# Recognition of a TTHB210-like Domain Protein by a Nanobody

The target is a TTHB210-like domain-containing protein from Cytophagales, and the binder is a nanobody.

Target sequence: MKNLWLCVSLALLLGACAKDDANQPSTQTAPAVAIGNGKANTWVNLDGQGNPTAMGFTLSKGALDQLPATLPGTDFMLALPDAATQKTPFRHVMINWNPLGHEPAGIYDVPHFDFHFYMMPMAEVMQIPPYAVNPTGFDKVPAAAYLPTGYVKNPGGVPAMGAHWTDVSSPELHGQPFTETFIYGSYNSHVTFWEPMVALSYLRTNPTLEQDIKQPAQYETPGYYPTHFSILAKADGSYDVSLSNFVKR

Starting nanobody, numbered sequentially along the chain shown: QVQLQESGGGLVQAGGSLRLTCALSERISSFNAMGWFRQPPGKEREFVASLLWRFGVKHYTDSVKGRFTISRDNAENTLYLQMNSLKTEDTAVYYCAASRSFRGWSEDDYGYWGQGTQVTVSS

Predicted starting complex, target first:
């Protein structure tokens, strides 16, 4: 609600009868979703001007325990706080638990998570059909400037998701064990998601992972975009999965 | 442990209607996608319809659009397939399926299956 007149606009146009101190850093959180024996919830950190500095989600203690073994896997949909959806391109987060992993065999066929940060409303994502029904939607690629150098499109695509772009330099594609990788996604010529993928076995080492997100030359939609990705295992048994170092583009 | 049980099949004349019911042993709201599949005589099992829980998103195979309706009842813990204007080509064993994923298109998207119920449409 952008309209503050609902307080009958007593003094100022912005409608709230009294104002909080707008120049303090803050955090907004979204409701938690049950996962394993724990929960997950998204959050966004804001500076004193209300601009995002970090966003992501926390996996609570127990969230990695008793994950369902059911194939093909379990999806957990997480809402984002309003400030994140208003200032960034992101609309929601999907955690995909893959108990036996997925293709290609020998690379990603181990238990792992996909962390989809979608730049597209969930209702629209859910209508994405199989590749055979609409090949054009998957085969229309974004302009090269909107994808990082060294990302290559996988053939085909995945319904209710999109086409996947892999970093050709990622170690698991060159004989190293899979621990984590960072995927870009597209549909109908637009970049529609970012997808860190993280092996369960790697998370259980209680990592401190810090890395830059490979950036495209340009972003199609103006907004705040994160440039850093991290996974922090915390002393209380929880994990923070974070996108940070936002720049206005 | 999760069990799905179809009922409501039978013999019906072309142009008639049937409603299939799928009872679940677990709360239906614990699944992200529910679906109906069918296996015509001598053919492989094929997709019929799906319902993705959260946004009411429904998918149908082209040959049943406008004639079949997928729905659910959370209180009764039940999935339905209303089949109207039935054709002899609709003759098949019908299966209900459930998934904890949001992909609701192919057999590979579903991890839980019923035993099936026979639908026979006579001319």
């Amino acid at each position: 609600m952008k309209n503050l007149w609902l307080c009958v606009s007593l003094a100022l146009l912005l409608g709230a009868c009294a104002k909080d101190d707008a120049n303090q850093p803050s955090t907004q959180t979204a409701p938690a979703v049950a996962i394993g024996n724990g929960k997950a919830n998204t959050w966004v950190n804001l500076d004193g001007q209300g601009n995002p500095t970090a966003m992501g989600f926390t996996l609570s203690k127990g969230a990695l325990d008793q994950l369902p073994a059911t194939l093909p896997g379990t999806d957990f949909m997480l809402a984002l706080p309003d400030a994140a959806t208003q200032k960034t391109p992101f609309r929601h987060v999907m955690i995909n638990w893959n108990p036996l992993g997925h293709e290609p065999a020998g690379i990603y066929d181990v238990p792992h998570f996909d962390f989809h940060f979608y730049m597209m409303p969930m209702a629209e994502v859910m209508q994405i059909p199989p590749y055979a029904v609409n090949p054009t939607g998957f085969d229309k690629v974004p302009a090269a400037a909107y994808l990082p150098t060294g990302y290559v499109k996988n053939p085909g695509g995945v319904p209710a998701m999109g086409a996947h772009w892999t970093d050709v330099s990622s170690p698991e594609l060159h004989g190293q064990p899979f621990t984590e990788t960072f995927i870009y996604g597209s549909y109908n010529s637009h970049v529609t998601f970012w997808e860190p993928m993280v092996a369960l076995s790697y998370l259980r080492t209680n990592p401190t992972l810090e890395q830059d997100i490979k950036q495209p030359a340009q972003y199609e939609t103006p907004g705040y975009y994160p440039t850093h990705f991290s996974i922090l295992a915390k002393a209380d048994g929880s994990y923070d999965v974070s996108l940070s170092n936002f720049v206005k583009r | 442990q999760v069990q799905l049980q179809e009922s409501g099949g039978g013999l019906v004349q072309a142009g008639g209607s049937l409603r299939l019911t799928c009872a679940l042993s677990e709360r239906i709201s614990s699944f992200n996608a529910m679906g109906w599949f069918r296996q015509p005589p001598g053919k492989e099992r094929e997709f019929v319809a799906s319902l993705l829980w959260r946004f009411g998103v429904k998918h149908y195979t082209d040959s049943v659009k406008g004639r079949f309706t997928i729905s659910r009842d959370n209180a009764e813990n039940t999935l339905y397939l209303q089949m109207n204007s039935l054709k002899t080509e609709d003759t098949a064993v019908y299966y209900c399926a459930a998934s904890r994923s949001f992909r609701g298109w192919s057999e590979d998207d579903y991890g839980y299956w019923g035993q099936g119920t026979q639908v026979t449409v006579s001319s």

Structures and outcomes alike were computed with a structure prediction model, and no experiment has confirmed any of them.

## CDR2 and the First Half of CDR3

The first design combined three substitutions in the binder: Phe55 to Leu in CDR2, and Arg100 to Lys and Ser101 to Asp in CDR3. It underperformed the starting nanobody in silico, so the start remained the working design. Phe55 had lain against Met77, Met122, Ala123 and Met126 of the target; Leu55 met only Asp75 and Met126. Arg100 had touched the target's Thr74 and paired with Asp75, backbone to backbone, whereas Lys100 held no steady contact. Asp101 came close to the target's Glu103, and this meeting of like charges may have contributed. The whole pose also shifted, so the three effects cannot be separated.

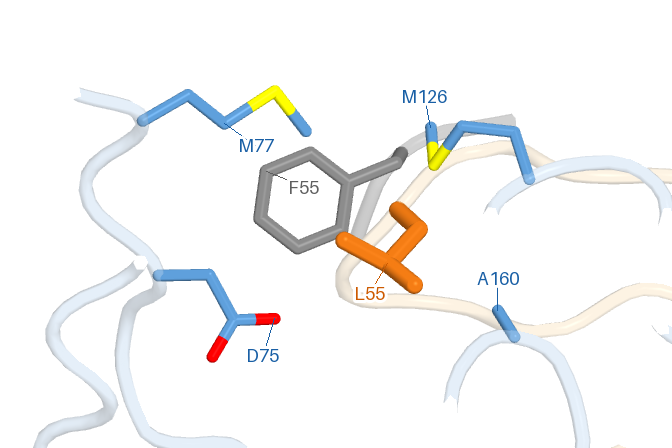
Phe55 to Leu in the binder, near target residues Asp75, Met77, Met126 and Ala160, with the old side chain gray, the new one orange and the target blue. These views use one predicted model apiece and draw its polar contacts as dashes; the description keeps to bonds found in a majority of the models.

The second design carried one substitution, Arg54 to Gln in CDR2. Its modelled interface was essentially unchanged, and the working design kept Arg54. The arginine had made only slight contact with the target's Met77; the glutamine rested against it more fully, and the binder's His59 gained contact with Gln127 of the target. These small additions brought no predicted benefit, perhaps because a polar side chain gains little from a methionine.

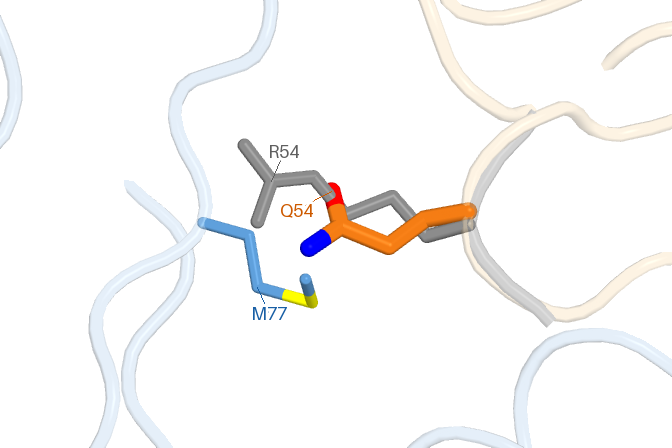
Arg54 to Gln in the binder, beside Met77 of the target.

In the third design, His59 to Gly was the only substitution, at the far end of CDR2. The modelled interface deteriorated severely, and His59 was retained. The histidine side chain had hydrogen-bonded to the backbone of Met126, in a target helix. Glycine has no side chain to make such a bond, which probably accounts for much of the loss. The model no longer placed the binder with confidence, so no new contacts can be read.

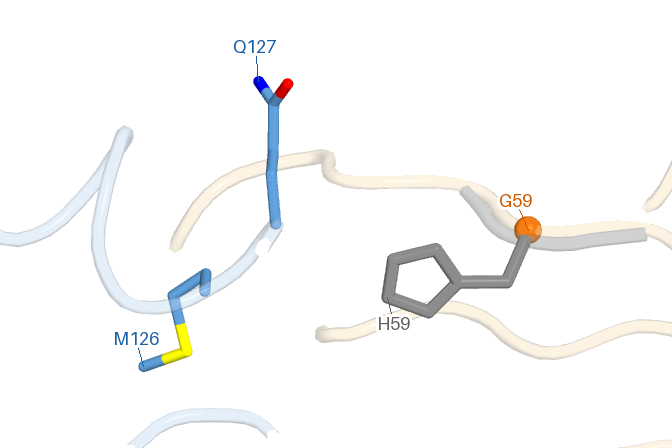
His59 to Gly, with the variant laid onto the earlier design's pose, near target residues Met126 and Gln127.

## CDR3 along the Target's Loops

The fourth design joined three CDR3 substitutions: Arg100 to Leu, Asp108 to Lys and Asp109 to Tyr. It performed about as well as the working design in silico and was not carried forward. Leu100 kept the contact with the target's Thr74 and the backbone pairing with Asp75, and added Thr70. Lys108 grazed Pro72 much as Asp108 had. Tyr109 lay against Pro72 and Pro159 of the target, where Asp109 had made only slight contact with Pro72. Elsewhere, the binder's Ser101 gained a hydrogen bond to Asp75 and its Arg103 reached Met161. The contacts do not explain why these additions failed to register as an improvement.

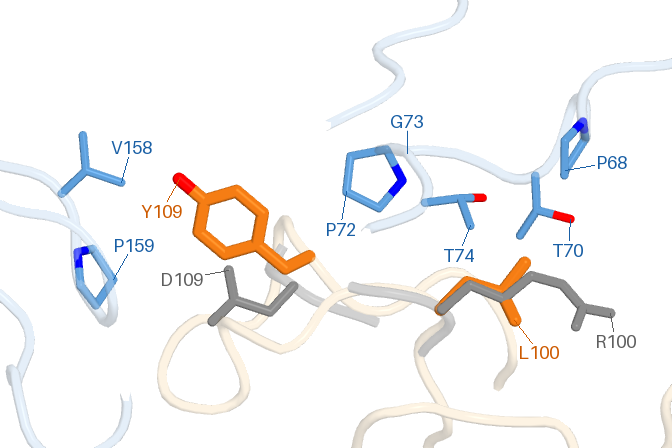
Arg100 to Leu and Asp109 to Tyr in the binder, among target residues Pro68, Thr70, Pro72, Gly73, Thr74, Val158 and Pro159.

The fifth design also held three CDR3 substitutions: Ser101 to Thr, Ser106 to Glu and Asp109 to Tyr. It outperformed the working design in silico and replaced it. Ser101 had only brushed the target's Pro72, Gly73 and Asp75; Thr101 sat firmly against Gly73 and Asp75. Glu106 touched Pro130, where Ser106 had made no steady contact, and Tyr109 met Pro159. The unchanged His59, Arg100 and Arg103 gained contacts with Gln127, Thr70 and Met161 respectively. An aromatic ring generally suits proline better than a charged aspartate does, but the gain belongs to the trio, not to any one member.

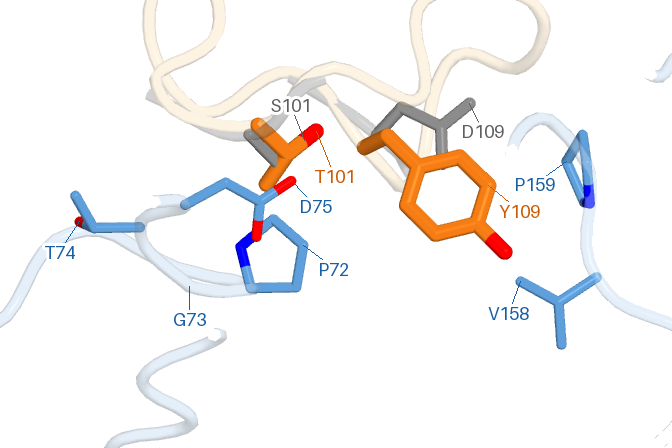
Ser101 to Thr and Asp109 to Tyr in the binder, near target residues Pro72, Gly73, Thr74, Asp75, Val158 and Pro159.

The sixth design changed two tyrosines late in CDR3: Tyr110 to Asp and Tyr112 to Gln. It was expected to be a far weaker binder, and both tyrosines stayed in the working design. Tyr110 had made light contact with Leu71 and Pro72 in a target loop, while Tyr112 had both hydrogen-bonded to Thr70 and rested against it. Both substitutions removed an aromatic ring, a likely cost here. No reliable pose emerged to show what replaced those contacts, or which change mattered more.

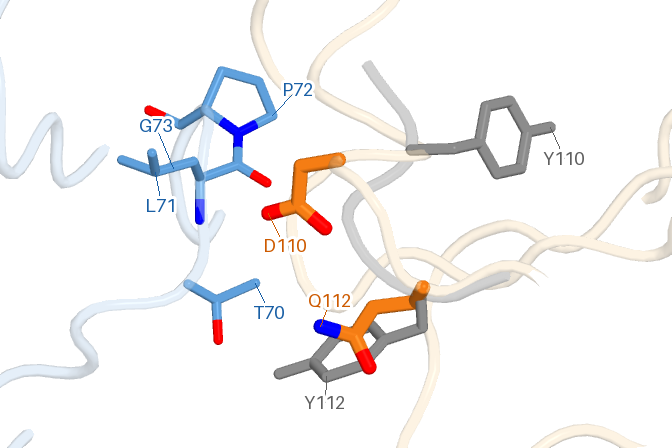
Tyr110 to Asp and Tyr112 to Gln, with the variant laid onto the earlier design's pose, near target residues Thr70, Leu71, Pro72 and Gly73.

## CDR1, CDR2 and Binder Position 100

The seventh design paired two CDR2 substitutions, Leu52 to Met and Arg54 to Tyr. It underperformed in silico, and the working design was unchanged. Met52 still touched the target's Met126, as Leu52 had, and Tyr54 still touched Met77, as Arg54 had. The listed contacts therefore offer no explanation, and the two effects remain entangled.

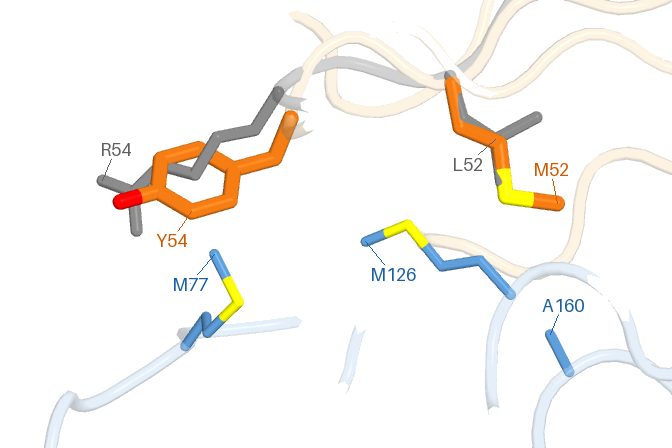
Leu52 to Met and Arg54 to Tyr in the binder, near target residues Met77, Met126 and Ala160.

The eighth design brought together Arg100 to Leu and Asp108 to Lys in CDR3. Its modelled interface improved, and both substitutions entered the working design. Leu100 kept what Arg100 had: contact with the target's Thr70 and Thr74, plus the backbone pairing with Asp75. Lys108, like Asp108, only grazed Pro72. The contacts do not account for the gain. The same pair had brought no benefit alongside Tyr109 in the fourth design; here Thr101 and Glu106 were also present, so the surroundings may matter.

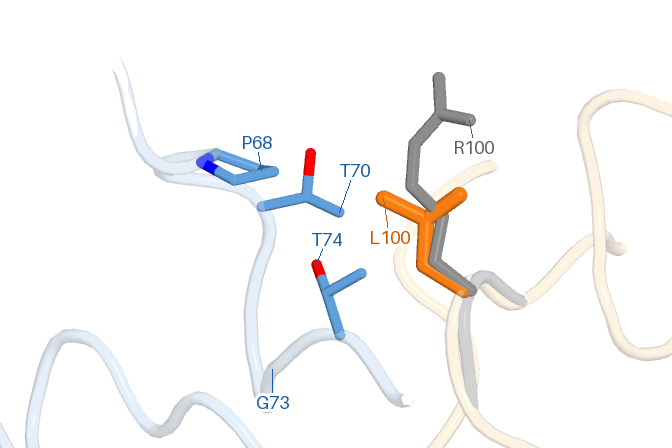
Arg100 to Leu in the binder, near target residues Pro68, Thr70, Gly73 and Thr74.

The ninth design combined Asn32 to Tyr in CDR1 with Phe55 to Trp in CDR2. It fared far worse in the predictions, and the working design kept Asn32 and Phe55. The asparagine side chain had hydrogen-bonded to the backbone of the target's Asp75, while Phe55 had lain against Met77, Met122 and Met126. Both new side chains are larger, so crowding is a possible cause. The model settled on no dependable arrangement, leaving that idea untested and the two effects unseparated.

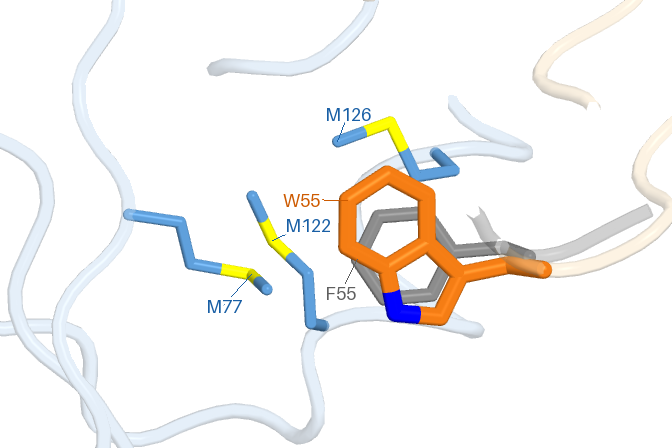
Phe55 to Trp, with the variant laid onto the earlier design's pose, near target residues Met77, Met122 and Met126.

The tenth design made a single CDR2 substitution, Leu52 to Ile. It was expected to be a stronger binder, and Ile52 joined the working design. Both side chains touched the same target residue, the helical Met126. They are equally hydrophobic in character and equal in size, differing in where they branch. That difference in shape may matter, though the contacts themselves do not show how.

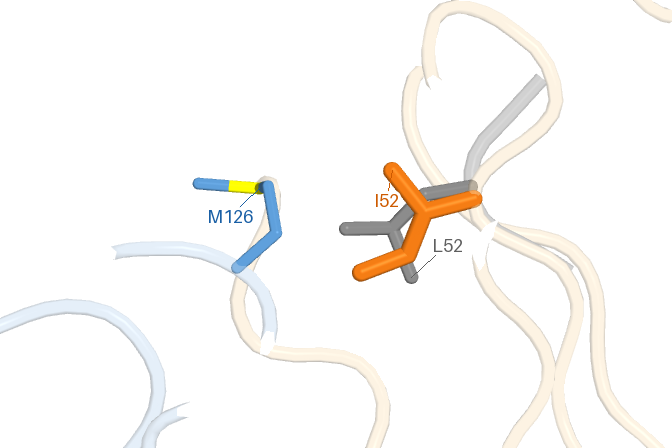
Leu52 to Ile in the binder, beside Met126 of the target.

## The Binder Loops around Target Asp75

The eleventh design carried Phe55 to Gln in CDR2, with Leu100 to Ala and Tyr109 to Glu in CDR3. The modelled interface deteriorated, and none of the three was kept. Gln55 touched only Met122 of the three target methionines that Phe55 had covered. Ala100 retained Thr74 and the backbone pairing with Asp75 but lost Thr70. Glu109 left Pro159 and merely grazed Pro72. Replacing hydrophobic or aromatic surface with smaller or more polar groups probably weakened the fit, although the shares cannot be divided.

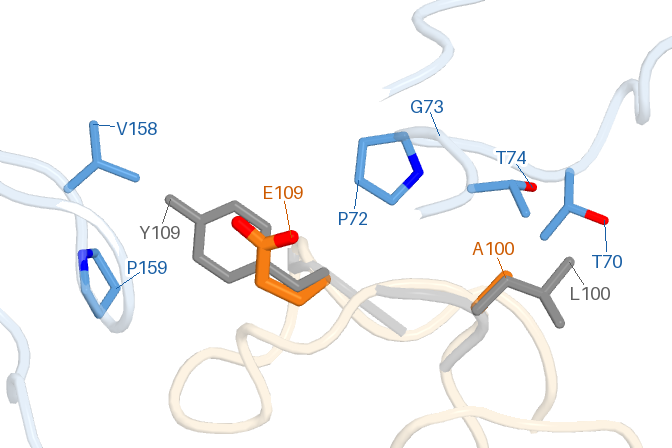
Leu100 to Ala and Tyr109 to Glu in the binder, near target residues Thr70, Pro72, Gly73, Thr74, Val158 and Pro159.

The twelfth design had one CDR3 substitution, Phe102 to Tyr. It matched the working design in silico, which retained Phe102. Both residues made a backbone hydrogen bond to the target's Asp75 and covered Asp75, Met77, Met94 and Met126. The aromatic ring was preserved, which plausibly explains the even result.

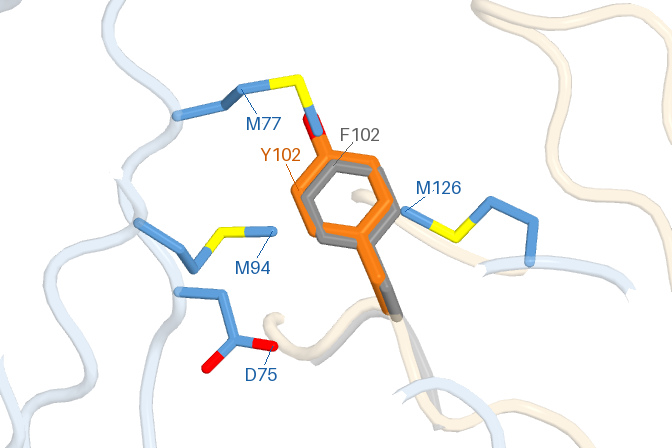
Phe102 to Tyr in the binder, near target residues Asp75, Met77, Met94 and Met126.

The thirteenth design combined Asn32 to Asp in CDR1 with Thr101 to Val and Tyr112 to Asn in CDR3. It was expected to be a much weaker binder, so the working design stood. Asn32 had bonded to the backbone of the target's Asp75, Thr101 had touched that same residue, and Tyr112 had both bonded to and rested against Thr70. An aspartate at position 32 would put a negative charge near Asp75, a plausible source of trouble. With no trustworthy pose, the three contributions cannot be told apart.

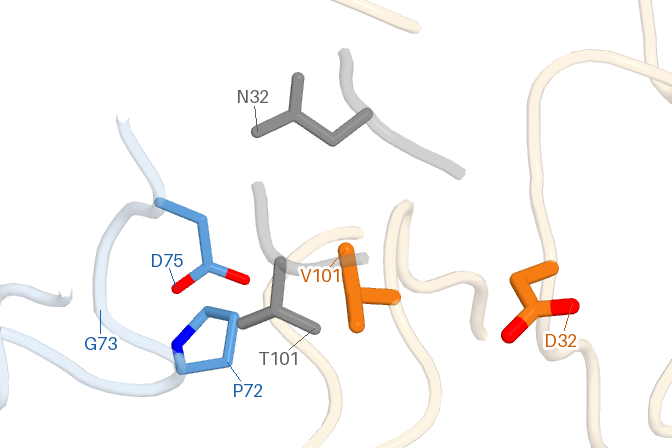
Asn32 to Asp and Thr101 to Val in the binder, near target residues Pro72, Gly73 and Asp75.

## CDR3 between Asp75 and the Proline-Bearing Loops

The fourteenth design replaced Trp105 with Tyr in CDR3. The predictions rated it level with the working design, and Trp105 stayed. The tryptophan side chain had hydrogen-bonded to the backbone of the target's Ile128 and covered Pro129, Pro130 and Pro159. Tyr105 lost that bond but touched Ile128 and kept all three prolines. Arg54 and Phe55 of the binder also gained contact with Met77 and Ala123. An aromatic ring against the prolines seems to be the feature that both versions share.

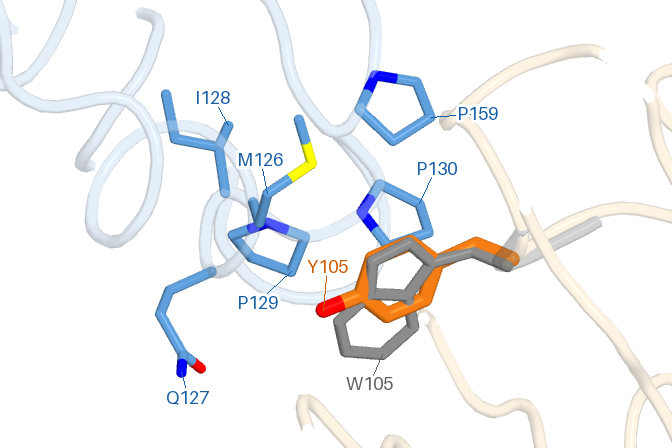
Trp105 to Tyr in the binder, near target residues Met126, Gln127, Ile128, Pro129, Pro130 and Pro159.

The fifteenth design united Asn32 to His in CDR1 with Thr101 to Asp and Phe102 to Leu in CDR3. It fell far behind in silico, and the working design was left alone. His32 kept the hydrogen bond to the backbone of the target's Asp75 and added contact with it; Leu102 retained every contact listed for Phe102. Asp101, however, set a negative charge close to Asp75, and repulsion there is a reasonable suspect. The binder's His59 also lost its bond to Met126 and its contact with Gln127, while Val57 lost Met126. Arg54 gained Met77.

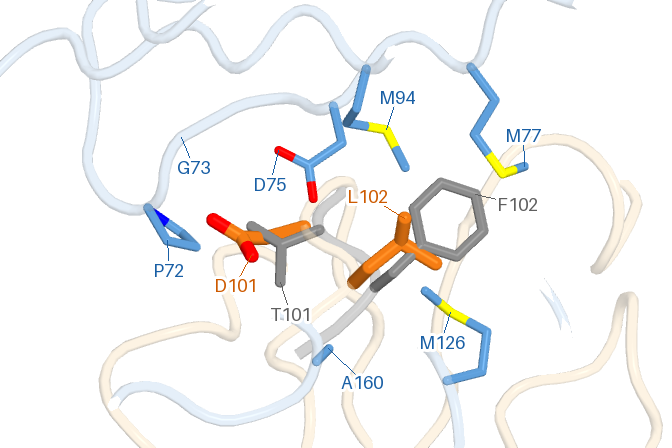
Thr101 to Asp and Phe102 to Leu in the binder, near target residues Pro72, Gly73, Asp75, Met77, Met94, Met126 and Ala160.

The sixteenth design placed two substitutions side by side in CDR3: Thr101 to Phe and Phe102 to His. The modelled interface was much poorer, and neither was adopted. Phe101 reached Pro72, Gly73, Thr74 and Asp75 of the target, more than Thr101 had. His102 kept the backbone hydrogen bond to Asp75 and added another, but lost Met77. Leu100 gained a backbone bond to Thr74 yet gave up Thr70, and Arg103 lost both its salt bridge with Asp75 and its contact with Met161. Histidine is more polar than phenylalanine and may suit the methionines less well.

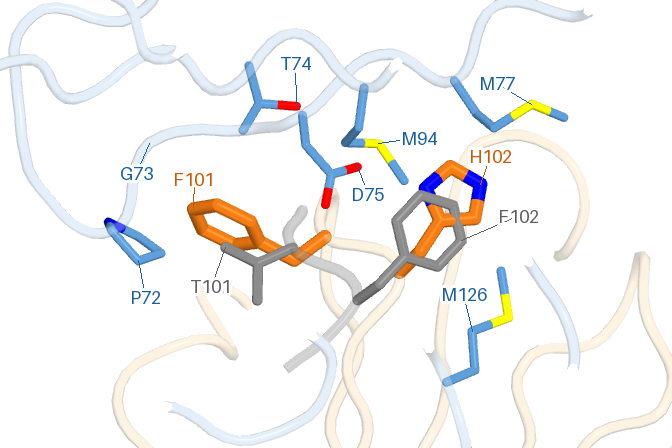
Thr101 to Phe and Phe102 to His in the binder, near target residues Pro72, Gly73, Thr74, Asp75, Met77, Met94 and Met126.

The seventeenth design held a lone CDR3 substitution, Tyr109 to Met. Its predicted standing was unchanged, and Tyr109 remained. Met109 touched the target's Pro72 instead of Pro159, while the binder's Glu106 moved from Pro130 to Pro159. Arg103 again lost its salt bridge with Asp75 and its contact with Met161, this time without a predicted penalty. Methionine is also sizeable and hydrophobic, which may be enough at this position.

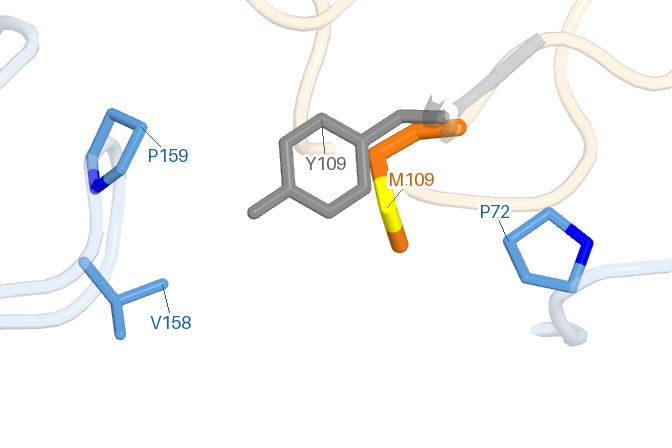
Tyr109 to Met in the binder, near target residues Pro72, Val158 and Pro159.

## The Final Complex

The best design overall was the working design that had taken up Ile52. It differed from the start by Leu52 to Ile, Arg100 to Leu, Ser101 to Thr, Ser106 to Glu, Asp108 to Lys and Asp109 to Tyr, and was predicted to be a far stronger binder than the starting nanobody.

Final nanobody sequence: QVQLQESGGGLVQAGGSLRLTCALSERISSFNAMGWFRQPPGKEREFVASLIWRFGVKHYTDSVKGRFTISRDNAENTLYLQMNSLKTEDTAVYYCAASLTFRGWEEKYYGYWGQGTQVTVSS

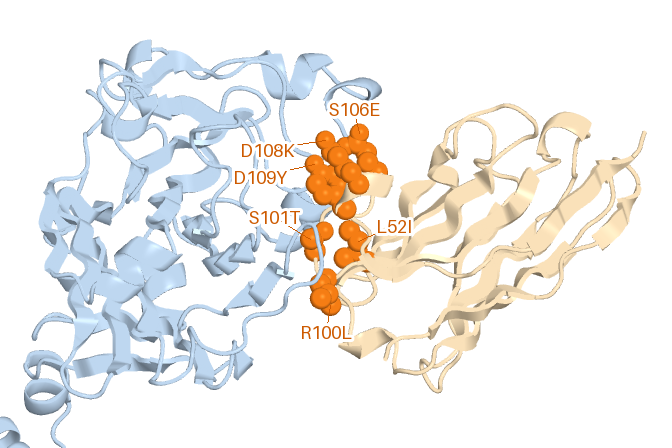
The whole final complex, with the target pale blue, the binder pale orange and the side chains that differ from the start shown as orange spheres.

## What This Target Wants from a Binder

The predictions favor a hydrophobic centre facing the target's Met77, Met94, Met122 and Met126. Phe55 belonged to every leading design, while Leu, Trp and Gln there appeared only in weaker combinations. At position 102 an aromatic side chain is favored: Phe and Tyr were equivalent, whereas Leu and His occurred in designs that failed badly, always with other changes. Position 52 favored Ile over Leu in a direct comparison.

Around this centre, the polar contacts call for restraint. His59 is the best supported, since its replacement by Gly alone was very costly. Asn32 is worth keeping, as Tyr, Asp and His all coincided with large losses, though never in isolation. At position 101, near Asp75, Thr came in with a successful trio; Asp is best avoided, having twice met like charge in weaker designs.

Along the target's proline-bearing loops, broad side chains are favored. Trp or Tyr served equally at position 105, and Tyr or Met at 109, where Glu was part of a weaker design. Tyr110 and Tyr112 are prudent to retain, though neither was tested alone. Leu100 is a reasonable choice, but its benefit came only with Lys108 and in a suitable background. Finally, contact tallies deserve caution: some designs gained contacts without improving, and others improved with their listed contacts unchanged.